# Substitutions in a minibinder against KLRG1

The target was killer cell lectin-like receptor subfamily G member 1 (KLRG1) from Archelosauria, possibly a single domain of the protein. Its site combined short stretches of strand with neighbouring loops, and a 65-residue minibinder faced it with two helices.

Target sequence: MGYDGRCYYFSNGTRNWNESLEFCSSLDASLVIIKTKSDLEIINRYKEHFYYWIGLAKGAEGWRWVDGSPFTNDIITLENEAPNLNCGYLNTEKIVTIACESLRRWICIRDVNPTFGPSRAAS

Starting binder: SNPMYKLEVKLTRIMEADILDEADDIFEKMLNKPGGEKEFIRELYKKLSPEKKKEMLKIVKEVLQ

Here is the predicted structure of the unmutated complex.
Amino acid sequence: MGYDGRCYYFSNGTRNWNESLEFCSSLDASLVIIKTKSDLEIINRYKEHFYYWIGLAKGAEGWRWVDGSPFTNDIITLENEAPNLNCGYLNTEKIVTIACESLRRWICIRDVNPTFGPSRAAS
Amino acid sequence: SNPMYKLEVKLTRIMEADILDEADDIFEKMLNKPGGEKEFIRELYKKLSPEKKKEMLKIVKEVLQ
């Protein structure tokens, strides 16, 4: 599904967080990143009632999206932080943390017309 | 270390996708509550097919031994 030059893939199967990230990478995509209210509204429209891995994980520097940007609570809240719960999934209203080895559905996102990267002309 | 983390990970391996969301909701509710691991086990057991119930009991015994 594509919106504003982006395509979304909502899985029917389940994988752990790292396997989900690798799956998205095999499609030149990544686990979804939620940076705006519009991103969240689009995702919520199409995910129905299932819960999905998103591109958010806790590392040494805290919670970060897979593009390296830090997580902030401006758009959506993160709940149930605890030791060893280092990956985030999206439920109906919020991001919930759980073990990265847990299995669940996932969402990939890919830019339809990427303009960044070593092999592309700068705009 | 809290055995509920290990239980959650291992139990997701035997669950169908639709049950995983309910299990995560139960896990979230029971984590860090007194008796939470017993209630987590009890509620998940109710949701599994007879064959998966057997698999769950093996996992629980292994983790909580």

All structures and binding outcomes were computed, and none was measured.

Binder helix 1 ran along target L85, I98 and E101 to L103, while helix 2 faced target Y51, N80, R104 and R105. Every substitution was made in the binder, and each mutant was compared with the current lead, initially the starting design.

## The target strands and Y51

The first mutant was E8Q/E28H/L31N. Binder E8 had rested on target I98 and hydrogen-bonded to S102, E28 had touched target N80 near the like-charged E79, and L31 had grazed target L85. The model indicated that these substitutions left affinity higher, and the mutant became the current lead.

Q8 kept the contacts of E8, and N31 brushed target A82. H28 retained target N80, reached V96 and hydrogen-bonded to the T97 backbone. Elsewhere, binder D18 lost its salt bridge to target R105, and D24 left target Y89. Relief of charge repulsion at position 28 plausibly helped, although no substitution was tested alone.

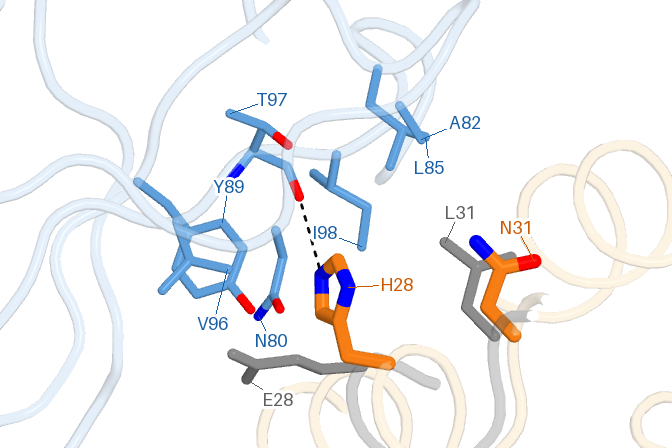
E28H and L31N near target N80, A82, V96 and T97, with old side chains gray, new ones orange and target residues blue. Here and below, any dashes link polar atoms that lie close in one sampled model; some don't hold up in repeat predictions, and the text doesn't count them.

D25V/F27E replaced an aspartate that lay against and hydrogen-bonded to target Y51, and a phenylalanine that touched target L85. The pair was a large predicted loss for binding, and no reliable complex emerged. Valine cannot make that side-chain hydrogen bond, and glutamate may have been ill suited to a nonpolar neighbour.

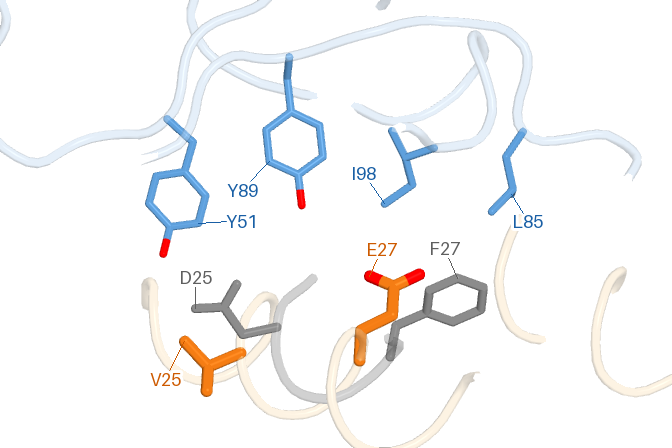
F27E and D25V superimposed on the preceding lead, with target Y51, L85 and I98.

Q8L/D24M altered two neighbours of target I98, of which Q8 also hydrogen-bonded to target S102 and D24 formed a salt bridge with target R104. Modelled binding dropped sharply, leaving the binder's placement uncertain. Both new side chains were nonpolar, and any extra packing apparently failed to make up for the polar bonds.

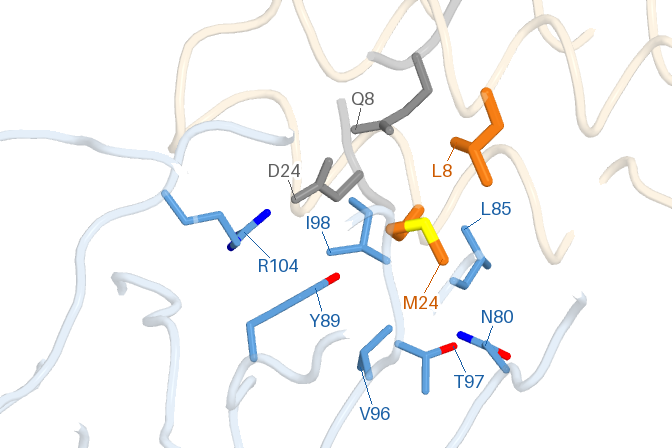
D24M and Q8L beside target I98 and R104.

In A17V/D24Q/D25E, the original alanine had skimmed target T14 and R105, D24 had paired with target R104, and D25 had bonded to target Y51. This binder was predicted to engage the target far less tightly than the current lead and had no dependable orientation. Neutralising D24 or lengthening D25 could each have disrupted a polar contact.

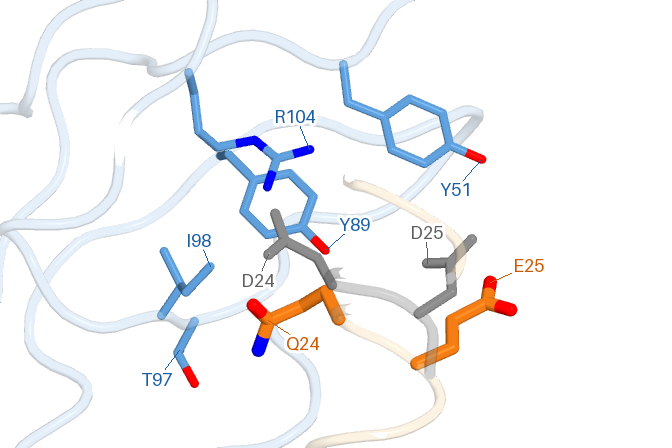
D24Q and D25E with target Y51, I98 and R104.

R13F/D25L changed an arginine that lay on target L103 and hydrogen-bonded to the E101 backbone, together with the aspartate at target Y51. It amounted to a severe downgrade in computed binding, with no credible docking. Neither replacement could supply the original hydrogen bond, though their separate costs were unknown.

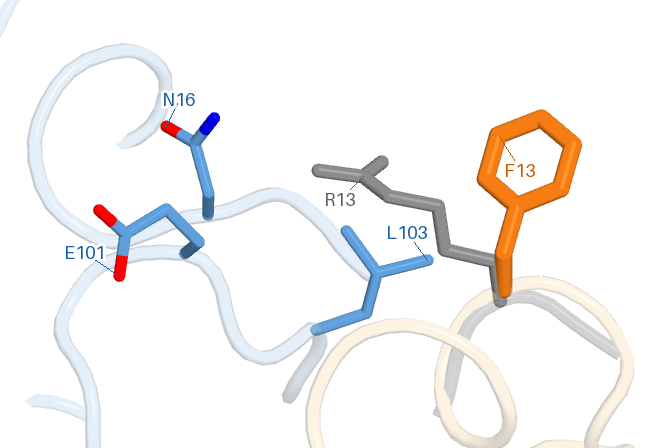
R13F overlaid on the preceding lead, near target E101 and L103.

The next mutant, F27R/N31K, exchanged the ring touching target L85 and the asparagine brushing target A82. Its predicted binding was much weaker than that of the current lead, and its position was unresolved. Like F27E, it put a charge beside a hydrophobic surface, suggesting that position 27 preferred a nonpolar residue.

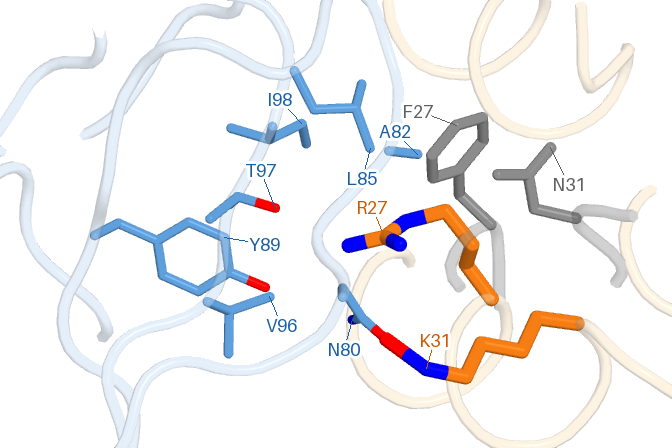
F27R and N31K near target A82, L85 and I98.

A17V/D25W enlarged both the alanine near target T14 and R105 and the aspartate bonded to target Y51. These substitutions appeared to leave modelled affinity far lower, and no trustworthy structure resulted. Valine, glutamate, leucine and tryptophan at position 25 had all accompanied large losses, consistent with a need for a short hydrogen-bond acceptor, but always alongside other changes.

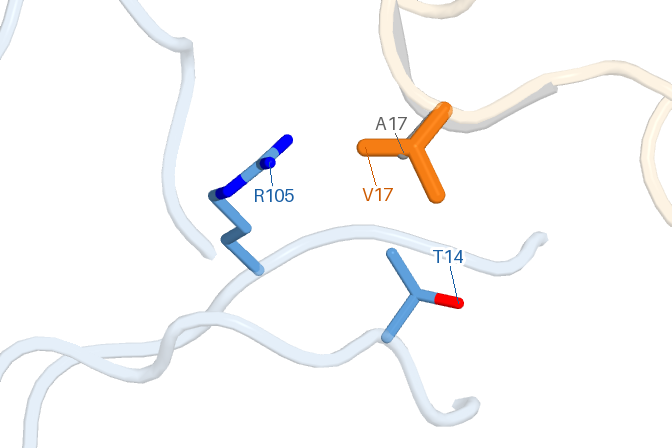
A17V superimposed on the preceding lead, with target T14 and R105.

## The L85 loop and the surface around R104

Y5F/A23M removed the hydroxyl from a tyrosine resting on target L85 and enlarged an alanine with no consistent target contact. The combination was a predicted gain for binding and became the current lead.

F5 touched target N84 as well as L85, whereas M23 remained without a lasting partner. A less polar ring may have suited this loop, but an effect of M23 on the binder's own helix packing could not be excluded.

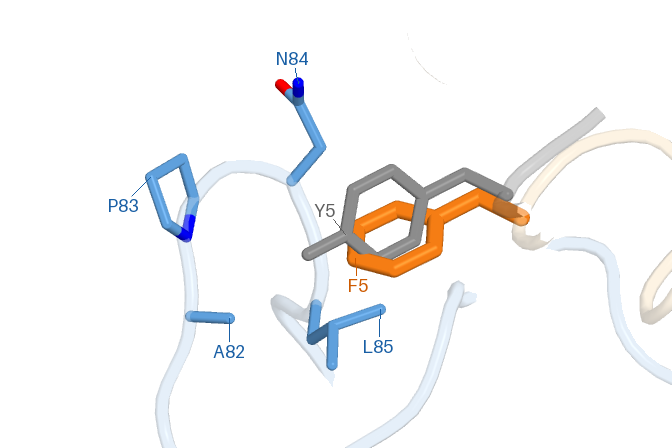
Y5F against target N84 and L85.

F5V/A17I/D21W involved the ring on target N84 and L85, and the alanine that now lay against target F50 and R105. It also replaced D21, which touched target F50 and Y51, hydrogen-bonded to the Y51 backbone and formed a salt bridge with R104. Binding fell steeply in the model, and no convincing complex was found. Loss of the D21 carboxylate was a likely cause, possibly compounded by crowding at position 17 and shorter reach at position 5.

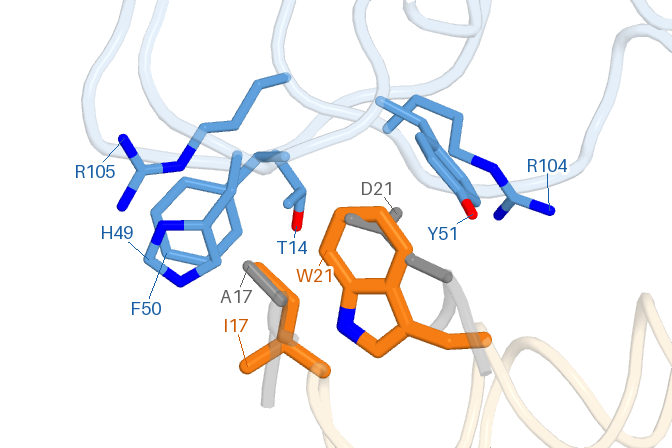
D21W and A17I among target F50, Y51, R104 and R105.

A17V/D24F altered the alanine against target F50 and R105 and the aspartate contacting target I98 and R104. The binder bearing it was predicted to hold the target much less tightly than the current lead did.

It also docked differently, with V17 on target F23 and F24 on target C7 and R110. These contacts probably reflected displacement from the original site after the salt bridge was removed or position 17 was crowded.

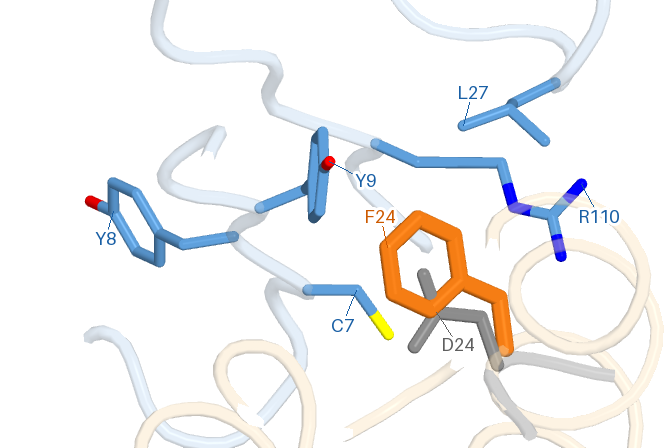
D24F with the two binders superimposed, near target C7, Y9 and R110.

D24N/N31E took the charge from the aspartate paired with target R104 and added one to the residue grazing target A82. The result was a major downgrade in predicted binding, without a settled orientation. Asparagine nearly matches aspartate in shape, which pointed to the importance of charge at position 24, although E31 may also have contributed.

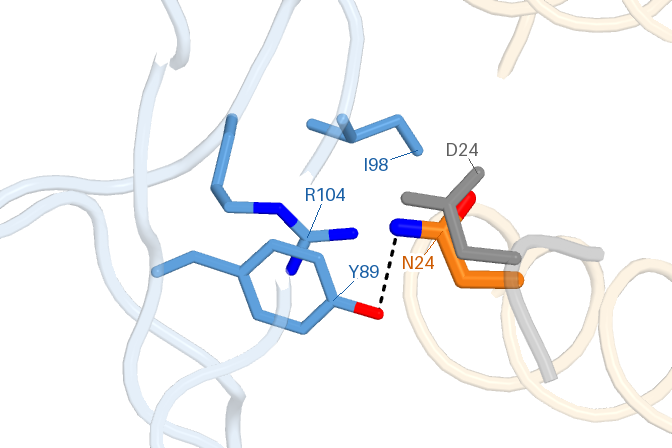
D24N beside target Y89, I98 and R104.

In V9Q/L20E, the valine had rested on target E101 and the leucine had lightly touched target T14, L103 and R104. Computed binding was far weaker than that of the current lead, and the binder could not be placed reliably. Those modest contacts explained little, but a glutamate beside target L103 may have been costly to shield from water.

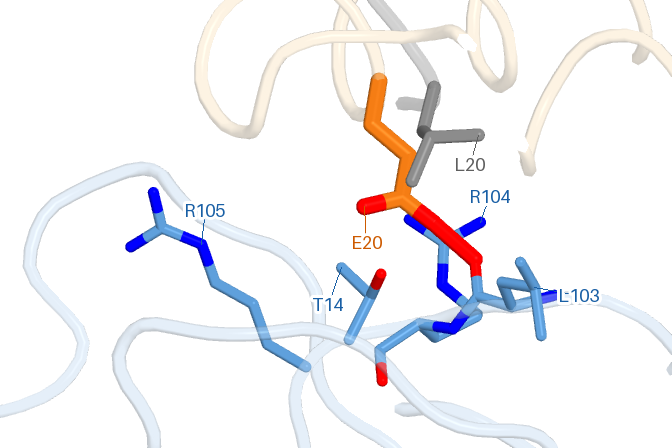
L20E near target T14, L103, R104 and R105.

## Helix 1 and the surroundings of target L103

F5M/T12S changed the ring on target N84 and L85 and a threonine that lay against target S102 and L103 and hydrogen-bonded to the L103 backbone. The prediction placed affinity higher, and this mutant was carried forward as the current lead.

M5 kept both loop contacts and extended to target A99, while S12 preserved the interactions of threonine. Binder F27 lost a contact with target I98. Flexible methionine may have followed the surface better than a rigid ring, although its effect was not separated from that of S12.

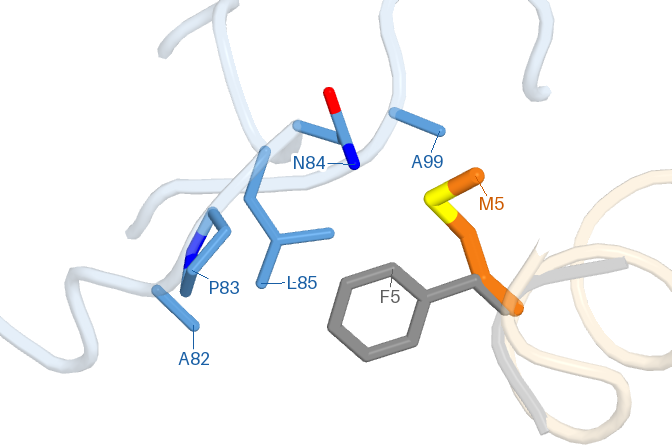
F5M with target N84, L85 and A99.

L20A/D21L shortened the leucine skimming target T14, L103 and R104, and replaced the aspartate bonded to target Y51 and R104. It was a heavy loss for modelled binding and gave no reliable arrangement. Leucine at position 21 could form neither the backbone hydrogen bond nor the salt bridge, which offered the simplest explanation.

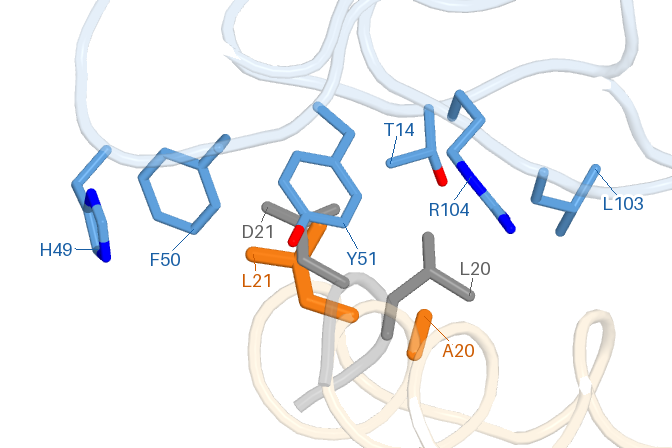
D21L and L20A near target F50, Y51, L103 and R104.

R13M/L20V replaced the arginine, which by then only packed against target L103, and the leucine lightly touching target T14, L103 and R104. Binding rose according to the model, making this mutant the current lead.

M13 stayed on target L103, and V20 brushed L103 and R104. Binder S12 gained a hydrogen bond to target S102, and F27 shifted from target L85 to I98. Methionine may have kept the useful packing of arginine without its charge, or the smaller valine may have let the helices settle differently.

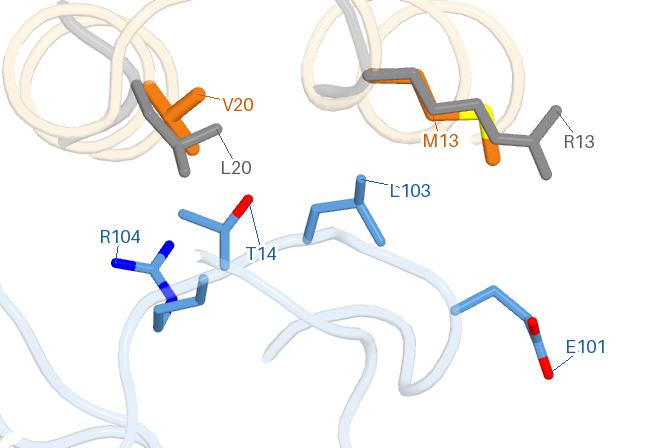
L20V and R13M around target E101, L103 and R104.

## The aspartates facing target R104

D21G/D24E changed both salt-bridge partners of target R104, of which D21 also contacted target F50 and Y51, and D24 target I98. The resulting binder was expected to engage the target far less tightly than the current lead, and its placement was indeterminate. Glycine removed the side chain altogether and tends to destabilise helices, so it was probably the more damaging change.

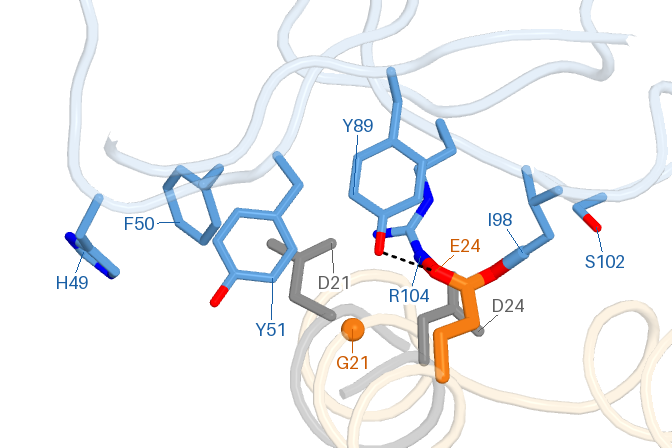
D24E and D21G with target F50, Y51, I98 and R104.

V20I/D24E/N31D altered the valine brushing target L103 and R104, the aspartate on target I98 and R104, and the asparagine grazing target A82. It represented a downgrade in predicted binding, so the current lead was retained.

E24 kept both interactions, I20 pressed on target L103, and D31 had no persistent partner. Binder S12 lost its hydrogen bond and packing with target S102. Glutamate could thus preserve the salt bridge, but the longer or bulkier side chains may have nudged helix 1 out of position.

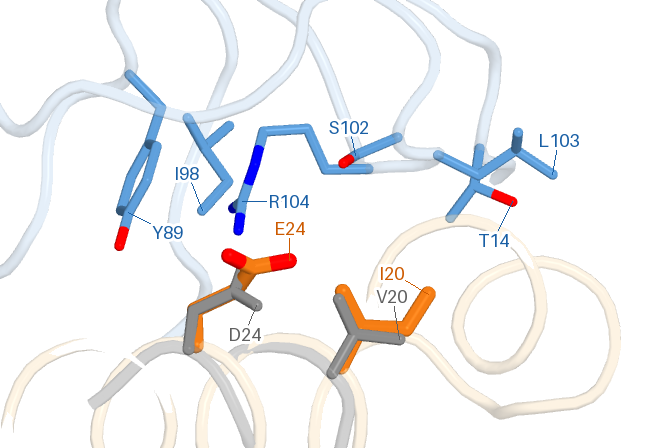
D24E and V20I near target I98, S102, L103 and R104.

V9F/D21E enlarged the valine on target E101 and lengthened the aspartate bonded to target Y51 and R104. Predicted binding was much weaker than that of the current lead, with no well-defined complex. Because the charge was preserved, position 21 may also have required the exact reach of aspartate, unless the bulk of F9 was responsible.

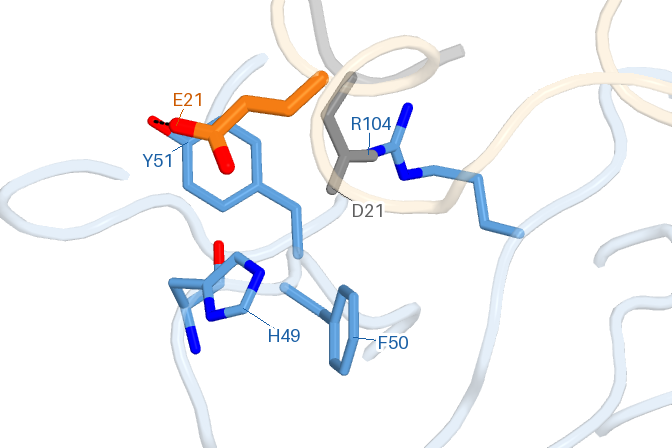
D21E among target H49, F50, Y51 and R104.

D18Q/D24Y replaced an aspartate touching target F50 and the one contacting target I98 and R104. The calculation left affinity far lower and produced no dependable binding position. As with every other uncharged residue tried at position 24, loss of the salt bridge was a likely contributor.

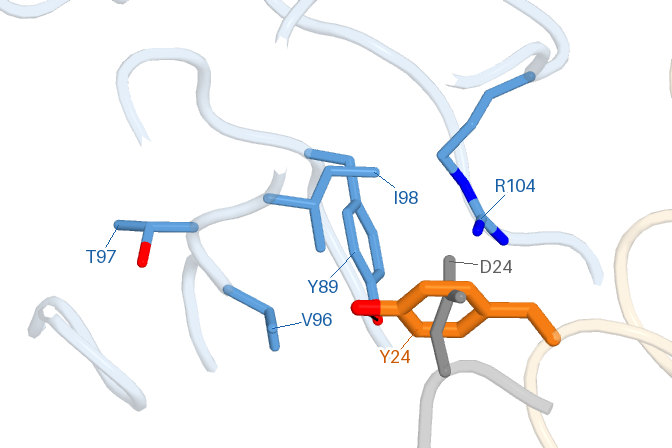
D24Y beside target Y89, I98 and R104.

## The resulting interface

The best design was the R13M/L20V mutant, which carried Y5M/E8Q/T12S/R13M/L20V/A23M/E28H/L31N relative to the start. It was predicted to bind far better than the starting design, through a confidently modelled interface.

Final binder: SNPMMKLQVKLSMIMEADIVDEMDDIFHKMNNKPGGEKEFIRELYKKLSPEKKKEMLKIVKEVLQ

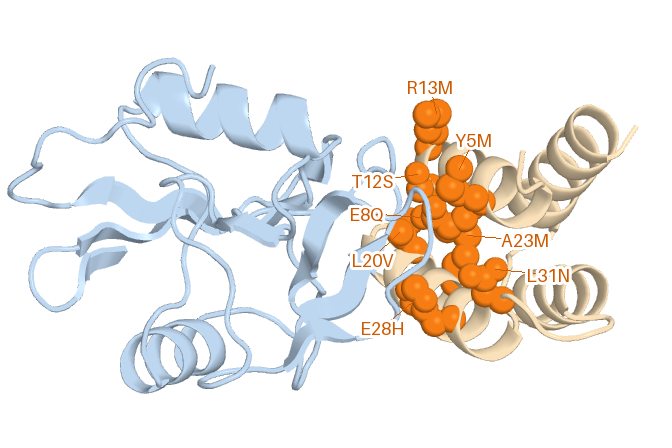
The final complex, with the target pale blue, the binder pale orange and side chains that differ from the start as orange spheres.

Because substitutions were always combined, individual preferences remained inferences. The predictions favored a polar core of binder aspartates: D21 and D24 paired with target R104, and D21 and D25 hydrogen-bonded to target Y51. Around it, they favored methionine at position 5 against target N84, L85 and A99, methionine at 13 against target L103, and phenylalanine at 27 against target I98. Binder Q8 and S12 supplied hydrogen bonds to target S102 and the L103 backbone, and H28 bonded to the target T97 backbone without placing an acid near E79.

Small nonpolar residues were favored at binder positions 9, 17 and 20. The changes to avoid, on these predictions, were neutralising or lengthening the three core aspartates, enlarging A17, and placing a charge at position 20 or 27.